Our target was a bacterial toxin, or possibly one domain of it. The site was a mostly helical surface, where a tryptophan and several leucines lay among acidic side chains, and the binder was a nanobody.

The target had this sequence: MKKYVLTISEQATHDLEDIWLYIANDSPQVADKFLDFILEQCQLICSAPEIGRIRDELLPGIRSFPIKRYIVYYRVTAQSIEIIRILSGYRDIDSIF

The nanobody began as this: QVQLQESGGGLVQPGGSLRLSCAASGFTFSSSNMYWVRQAPEKGLEWVSVITKDGNNKYYADSVKGRFTVSRDNAKNTLYLQMNSLKPEDAAQYYCAKGMPFYYYLSNAVRGQGTQVTVSS

Predicted starting complex, target first:
């Protein structure tokens, strides 16, 4: 039974902050609830890392997992799941990676 | 090293005003959204306000809306909180922060030592 530690990169932390601010313009309470949901889904990834689509064309070893209108990009290491980015599904991501 | 130093706290009567300052160094201040949070005795951190990196958007907790105004001077690397119509429930240690210190999974936020605000008759 392999357990992965969730880690969130500096850039993904900024992505989460931007998501919070975007929603908090309307309601800070809704923004908090949505961030809770995103982080719960990230914990799901830690329990079953293979549920994300392989995205080696973007960066070797990266996977993606959709959460509502956002896509979580993450990497699996020996003992951790590293959240790399959390981006709107409508963005052109080719220049980001 | 990221360093944040709050100042401007003190003792005021109910209805009074204070202006808090936060001097920032060790990072590109103009690239960070900045937060005010507070902590009363035996309570957790409470989010108070946030101002976006360019200063164009400002948000407040309901408990302070209409009484507090956040601002920033990116040329001076300084964050401000103007507090008017102060109430006893506003008494707390006030912190400025880079990042979101009130959200438990984002523990990489940095805050200063804080400045004490006391409201009493």
């Amino acid at each position: 039974m392999k357990k992965y530690v969730l880690t969130i990169s500096e850039q993904a932390t900024h992505d989460l902050e931007d998501i919070w601010l975007y929603i908090a313009n309307d309601s800070p309470q809704v923004a908090d609830k949505f961030l809770d949901f995103i982080l719960e889904q990230c914990q799901l990834i830690c329990s079953a890392p293979e549920i994300g689509r392989i995205r080696d064309e973007l960066l070797p070893g990266i996977r993606s997992f959709p959460i509502k209108r956002y896509i979580v990009y993450y990497r699996v290491t020996a003992q951790s799941i590293e959240i790399i980015r959390i981006l709107s599904g409508y963005r052109d991501i080719d220049s980001i990676f | 090293q990221v360093q944040l130093q709050e100042s401007g706290g003190g003792l005021v009567q109910p209805g009074g005003s204070l202006r808090l300052s936060c001097a920032a160094s060790g990072f590109t201040f103009s690239s960070s959204n900045m937060y005010w949070v507070r902590q009363a005795p035996e309570k957790g951190l409470e989010w108070v306000s946030v101002i976006t990196k360019d200063g164009n958007n400002k948000y407040y907790a309901d408990s302070v809306k209409g009484r507090f105004t956040v601002s920033r001077d990116n040329a001076k690397n300084t964050l401000y909180l103007q507090m008017n119509s102060l109430k006893p429930e506003d008494a707390a240690q006030y912190y400025c922060a880079k990042g979101m210190p009130f959200y438990y999974y984002l523990s990489n936020a940095v805050r200063g030592q804080g400045t004490q605000v006391t409201v009493s008759s």

Every structure and every effect on binding here came from computation, and none was measured. Residue numbers run sequentially along each chain, without an antibody numbering scheme.

At the start, the nanobody's first binding loop, CDR1, hydrogen-bonded to the toxin's Glu17 through Asn33 and Tyr35. Framework Trp47 rested against the toxin's Trp20 and Pro28, CDR2 covered its Leu21 and Asn25, and CDR3 reached from its Leu16 across to Leu39.

The first step changed Phe102 to Trp in CDR3, and scoring suggested better binding. Both rings lay against the toxin's Trp20, but tryptophan also hydrogen-bonded to its Asp32. The indole NH, a donor that phenylalanine lacks, probably accounted for the gain. This became the best design so far.

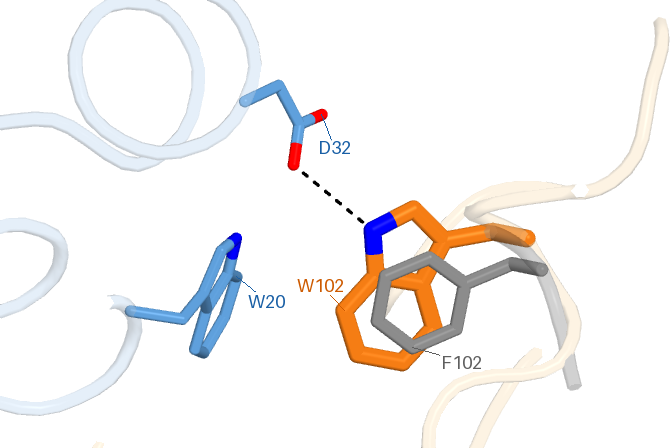
Phe102 to Trp, with the old side chain in gray, the new one in orange, and the toxin's Trp20 and Asp32 in blue. These views use one predicted model apiece and draw its polar contacts as dashes; the text goes by what most predictions agree on, which may be fewer bonds.

Next came Tyr59 to Ser in CDR2 with Met100 to Asn in CDR3, and what they did to predicted binding was weaken it greatly. The tyrosine had covered the toxin's Leu21 and Asn25, and the methionine its Glu17 and Trp20. The variant could not be placed reliably, so lost nonpolar contact was only a plausible explanation. Neither substitution was kept.

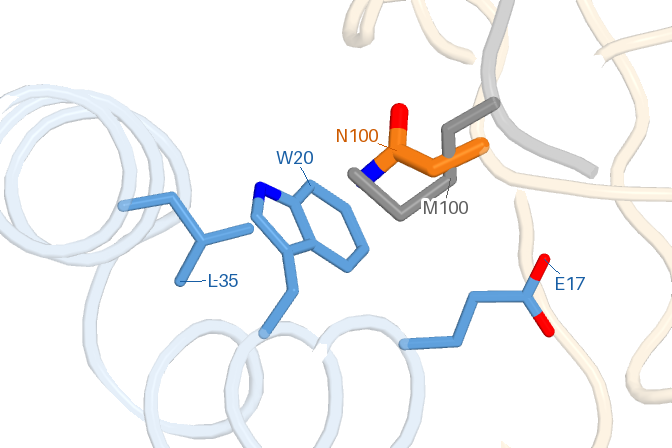
Met100 to Asn, beside the toxin's Glu17, Trp20 and Leu35.

Modeling suggested that, upon changing Tyr105 to Phe in CDR3, the binder retained about the same affinity. Either ring leaned on the toxin's Leu39, so the hydroxyl seemed to add little in this design. Tyr105 stayed.

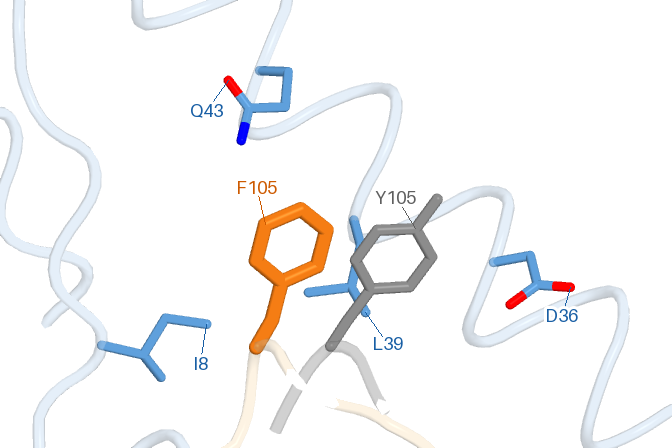
Tyr105 to Phe, with the toxin's Ile8, Asp36, Leu39 and Gln43.

Scoring Trp102 to Ile in CDR3 suggested poorer binding. No dependable model of the complex emerged, but isoleucine has neither a flat ring to set against the toxin's Trp20 nor a side-chain donor for its Asp32, which may explain the drop. Trp102 remained.

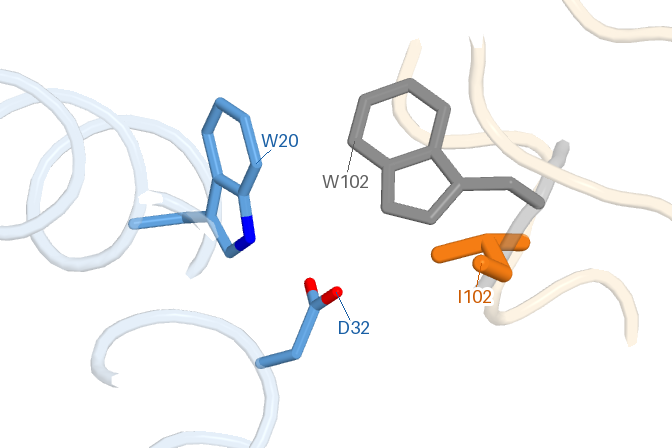
Trp102 to Ile, near the toxin's Trp20 and Asp32.

What Val50 to Phe in CDR2 did to computed binding was weaken it. Valine had sat against the toxin's Leu21. A phenyl ring may have been too bulky there, although the variant's position on the toxin was too uncertain to tell. The valine was kept.

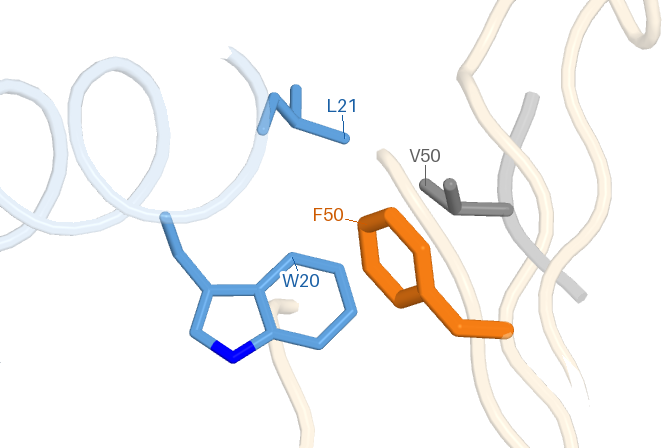
Val50 to Phe, alongside the toxin's Trp20 and Leu21.

Modeling suggested that, with Met100 to Arg and Tyr105 to His together in CDR3, the binder lost affinity. The methionine had touched the toxin's Glu17 and Trp20, and the tyrosine its Leu39. Both replacements were more polar and perhaps suited those surfaces less, but there was no trustworthy structure to check, and their effects could not be separated. Both were dropped.

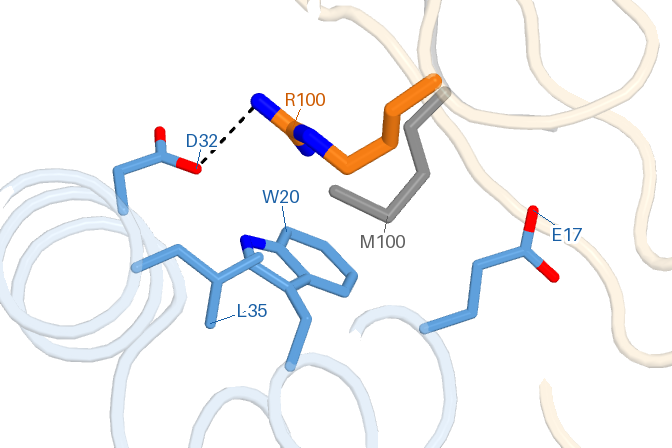
Met100 to Arg, among the toxin's Glu17, Trp20, Asp32 and Leu35.

Scoring the next step, Tyr103 to Lys in CDR3, suggested far better binding. Tyrosine had spread over the toxin's Asp32, Leu35, Asp36 and Leu39, hydrogen-bonding to the Asp36 side chain and the backbone of Leu35 and Asp36. Lysine instead formed salt bridges with both aspartates and a hydrogen bond to the backbone of Asp32.

Residues four apart share a face of a helix, so one flexible, positive side chain could reach both acids, and that was the likely source of the gain. The binder's Tyr105 also picked up hydrogen bonds to the toxin's Asp36, while the binder's Tyr35 came against the toxin's Trp20. The best design so far now carried Trp102 and Lys103.

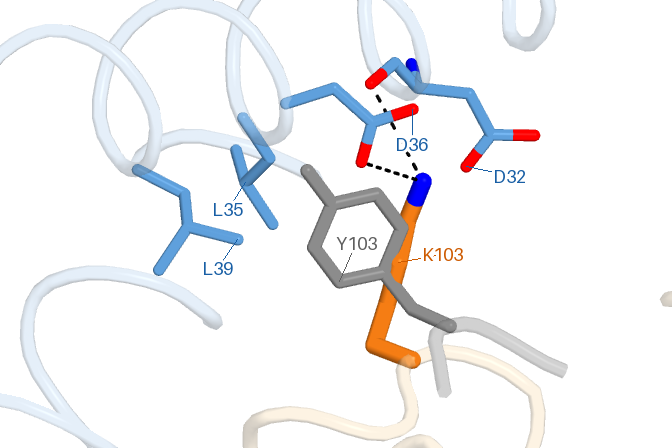
Tyr103 to Lys, with the toxin's Asp32, Leu35, Asp36 and Leu39.

What Tyr35 to Met in CDR1 and Leu106 to Lys in CDR3 did to predicted binding was weaken it sharply. The tyrosine had hydrogen-bonded to the toxin's Glu17 and touched its Trp20, whereas the leucine had only grazed its Ile8, Thr13 and Leu16. Neither replacement held a lasting contact. The nanobody shifted, and its Val50 and Trp102 came away from the toxin's Leu21 and Trp20, respectively. The tyrosine had more to lose, though this step could not apportion the damage. The pair was discarded.

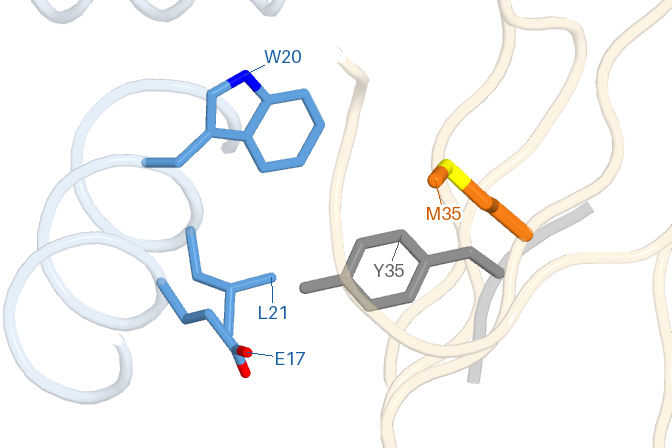
Tyr35 to Met, near the toxin's Glu17, Trp20 and Leu21.

Modeling suggested that, upon returning Trp102 to Phe, the binder lost affinity. Phenylalanine still met the toxin's Trp20 but gave up the hydrogen bond to its Asp32, and the binder's Tyr35 lost touch with that same Trp20. The indole apparently mattered even with Lys103 engaging the same aspartate, so it stayed.

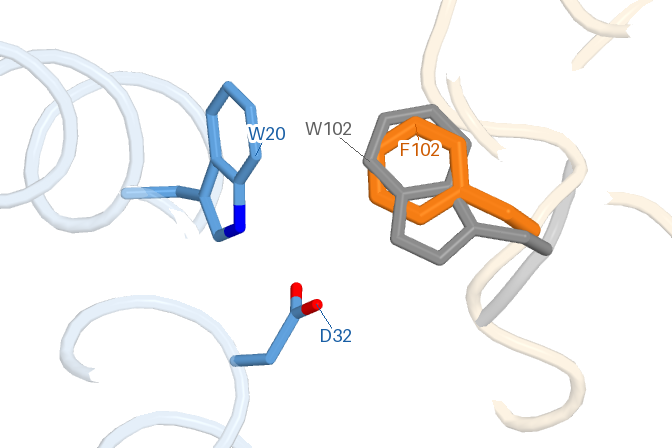
Trp102 to Phe, beside the toxin's Trp20 and Asp32.

Scoring Tyr59 to Leu in CDR2 with Met100 to Arg in CDR3 suggested much poorer binding. Position 59 traded the toxin's Leu21 and Asn25 for its Ala24. Arginine kept methionine's contact with the toxin's Trp20, lost those with Glu17 and Leu35, and formed a salt bridge with Asp32. Meanwhile, the binder's Lys103 lost its own salt bridge and hydrogen bond to that aspartate. The two positive side chains may have competed for one acid, although the arginine was not tested alone. Neither substitution went forward.

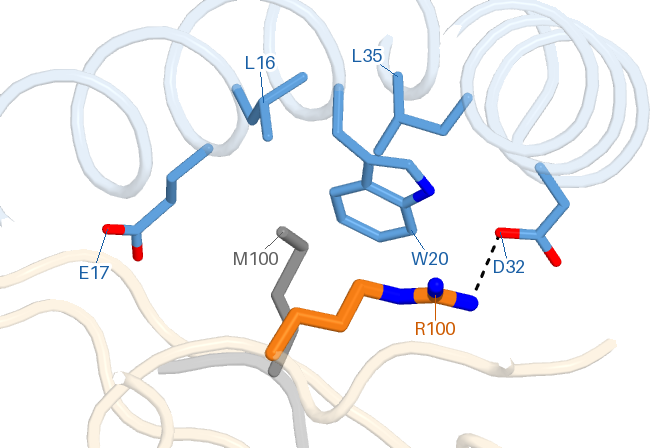
Met100 to Arg, with the toxin's Leu16, Glu17, Trp20, Asp32 and Leu35.

What Asn33 to Ser in CDR1 and Tyr104 to Trp in CDR3 did to modeled binding was leave it much as it was. Serine lacked asparagine's hydrogen bond to the toxin's Glu17 and merely brushed that residue and Leu21. Tryptophan settled against the toxin's Leu39, which tyrosine had scarcely reached. A loss and a gain may have cancelled, or neither mattered much. The best design so far was unchanged.

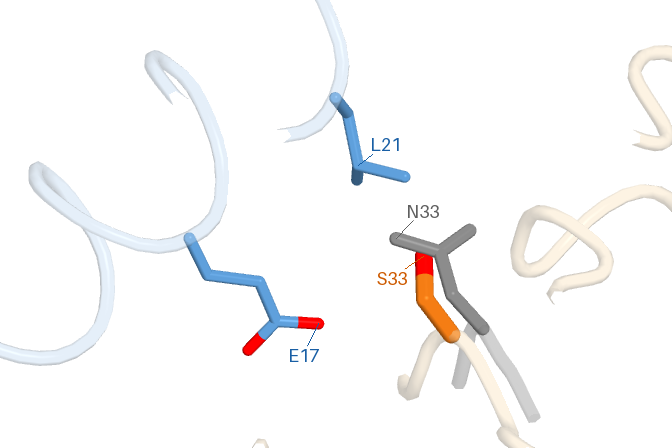
Asn33 to Ser, alongside the toxin's Glu17 and Leu21.

Modeling suggested that, upon changing Val50 to Trp in CDR2 and Asn108 to His in CDR3, the binder lost a great deal of affinity. Tryptophan reached the toxin's Trp20 as well as Leu21, while histidine lost asparagine's contact with the toxin's Thr13 and found no stable partner. The nanobody moved, gaining some contacts elsewhere but pulling its Tyr35 off the toxin's Glu17 and Trp20. As with phenylalanine earlier, a large ring at position 50 may have crowded the interface. Both substitutions were set aside.

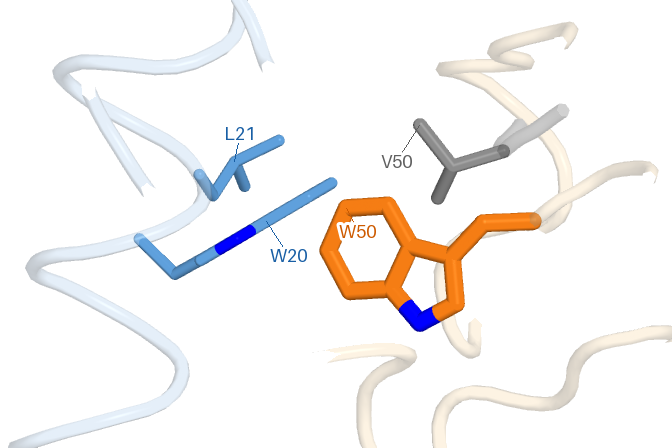
Val50 to Trp, near the toxin's Trp20 and Leu21.

Scoring Tyr105 to Trp with Leu106 to Arg, neighbors in CDR3, suggested far poorer binding. The tyrosine had lain against the toxin's Leu35 and Leu39 and hydrogen-bonded to its Asp36, and tryptophan exchanged all of that for contact with its Ile8. Arginine kept none of leucine's faint contacts, and the binder's Tyr35 parted from the toxin's Trp20. Losing the hold around Asp36 plausibly contributed, but either substitution could have hurt, and neither was kept.

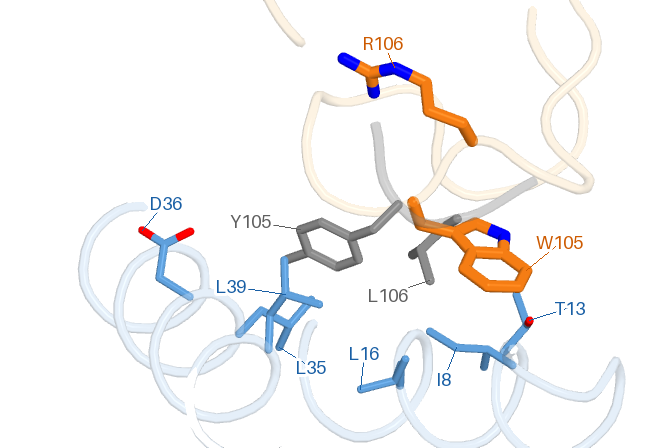
Tyr105 to Trp and Leu106 to Arg, with the toxin's Ile8, Thr13, Leu16, Leu35, Asp36 and Leu39.

What Tyr35 to Gly in CDR1 did to predicted binding was weaken it severely. Without a side chain, the position lost its hydrogen bond to the toxin's Glu17 and its contact with Trp20. The nanobody slid, making a few new contacts while its Val50, Tyr59 and Trp102 each lost an old one. Because this substitution came alone, it supported the idea that Tyr35 anchored the whole arrangement. The tyrosine stayed.

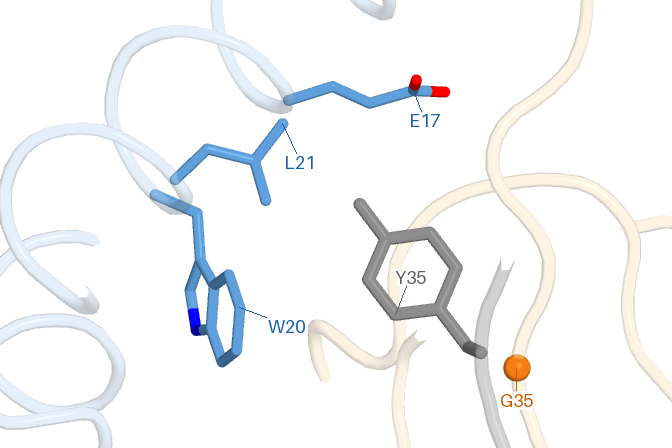
Tyr35 to Gly, beside the toxin's Glu17, Trp20 and Leu21.

Modeling suggested that, upon combining Tyr59 to Leu in CDR2 with Asn108 to His in CDR3, the binder gained affinity. Leucine kept the contact with the toxin's Asn25 and exchanged Leu21 for the small, nonpolar Ala24. Histidine lay against the toxin's Ser9 and Glu10, whereas asparagine had met Thr13. The fit may have improved at either end of the site, so neither substitution could take the credit alone. Each had appeared in a pair that fared badly, which cast suspicion on their earlier partners, Arg100 and Trp50. Both joined the best design so far.

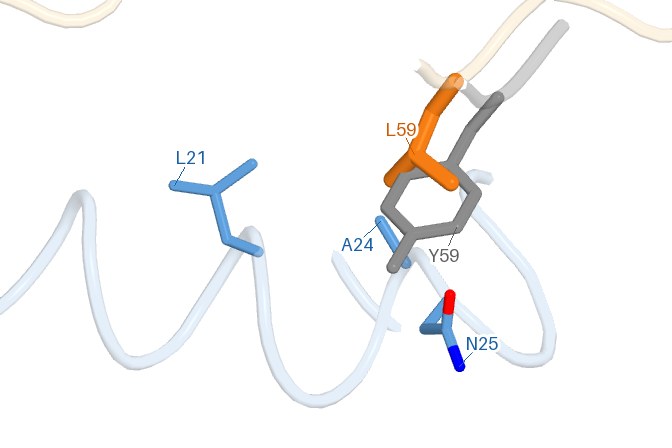
Tyr59 to Leu, with the toxin's Leu21, Ala24 and Asn25.

Scoring Leu59 to Phe in CDR2 with Tyr104 to Val in CDR3 suggested much poorer binding. Phenylalanine added the toxin's Leu21 to the contacts with Ala24 and Asn25, and valine, like tyrosine, only skimmed its Leu39. Those local contacts did not explain the result. Elsewhere, despite some new contacts, the binder's Tyr35 lost the toxin's Glu17 and the binder's Val50 lost the toxin's Leu21, which may have been the real cost. The pair was dropped.

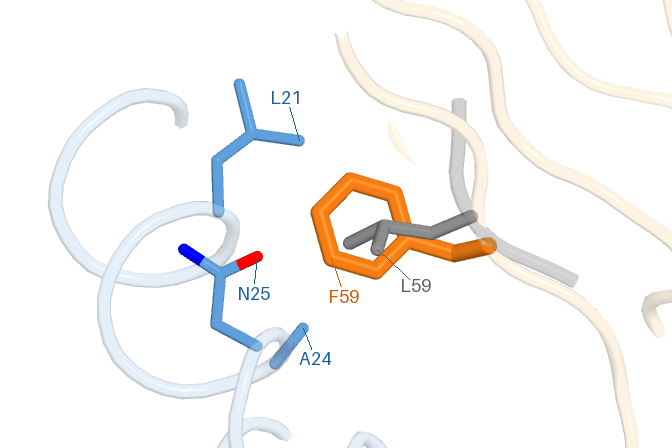
Leu59 to Phe, near the toxin's Leu21, Ala24 and Asn25.

The best design overall therefore carried Tyr59 to Leu, Phe102 to Trp, Tyr103 to Lys and Asn108 to His. It was predicted to bind far better than the starting nanobody, and its interface was modeled with confidence.

Its sequence was this: QVQLQESGGGLVQPGGSLRLSCAASGFTFSSSNMYWVRQAPEKGLEWVSVITKDGNNKLYADSVKGRFTVSRDNAKNTLYLQMNSLKPEDAAQYYCAKGMPWKYYLSHAVRGQGTQVTVSS

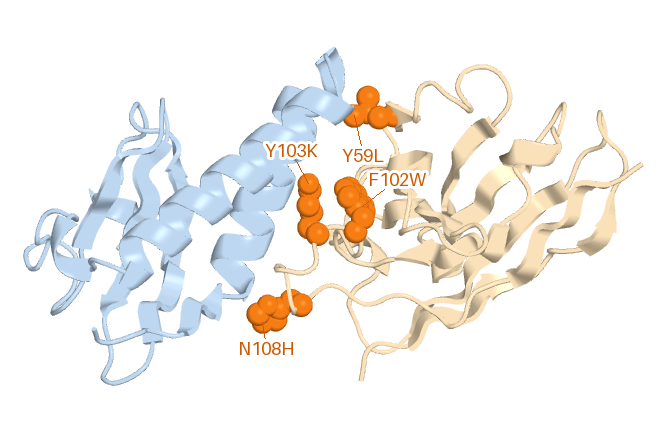
The whole final complex, with the toxin in pale blue, the nanobody in pale orange, and the side chains that differ from the start as orange spheres.

So what did this toxin want from a binder? The predictions favored a lysine at binder position 103 to bridge the toxin's Asp32 and Asp36, and a tryptophan at 102 to meet its Trp20 while donating a hydrogen bond to Asp32. They also favored keeping the binder's Tyr35 on the toxin's Glu17, and a compact nonpolar residue such as valine at 50 against the toxin's Leu21. On evidence from paired substitutions, they preferred methionine at 100, and leucine at 59 together with histidine at 108. Tyrosine at 105 covered the toxin's Leu39, and phenylalanine matched it, though that comparison came before the tyrosine had gained its hydrogen bonds.

The predictions argued against removing the binder's Tyr35, giving up the indole at 102, or putting a large ring at 50. Less certainly, they argued against polar residues at 100 and positive ones at 106. Even on this acidic surface, added positive charge was favored only where it reached both aspartates and left the neighboring contacts intact.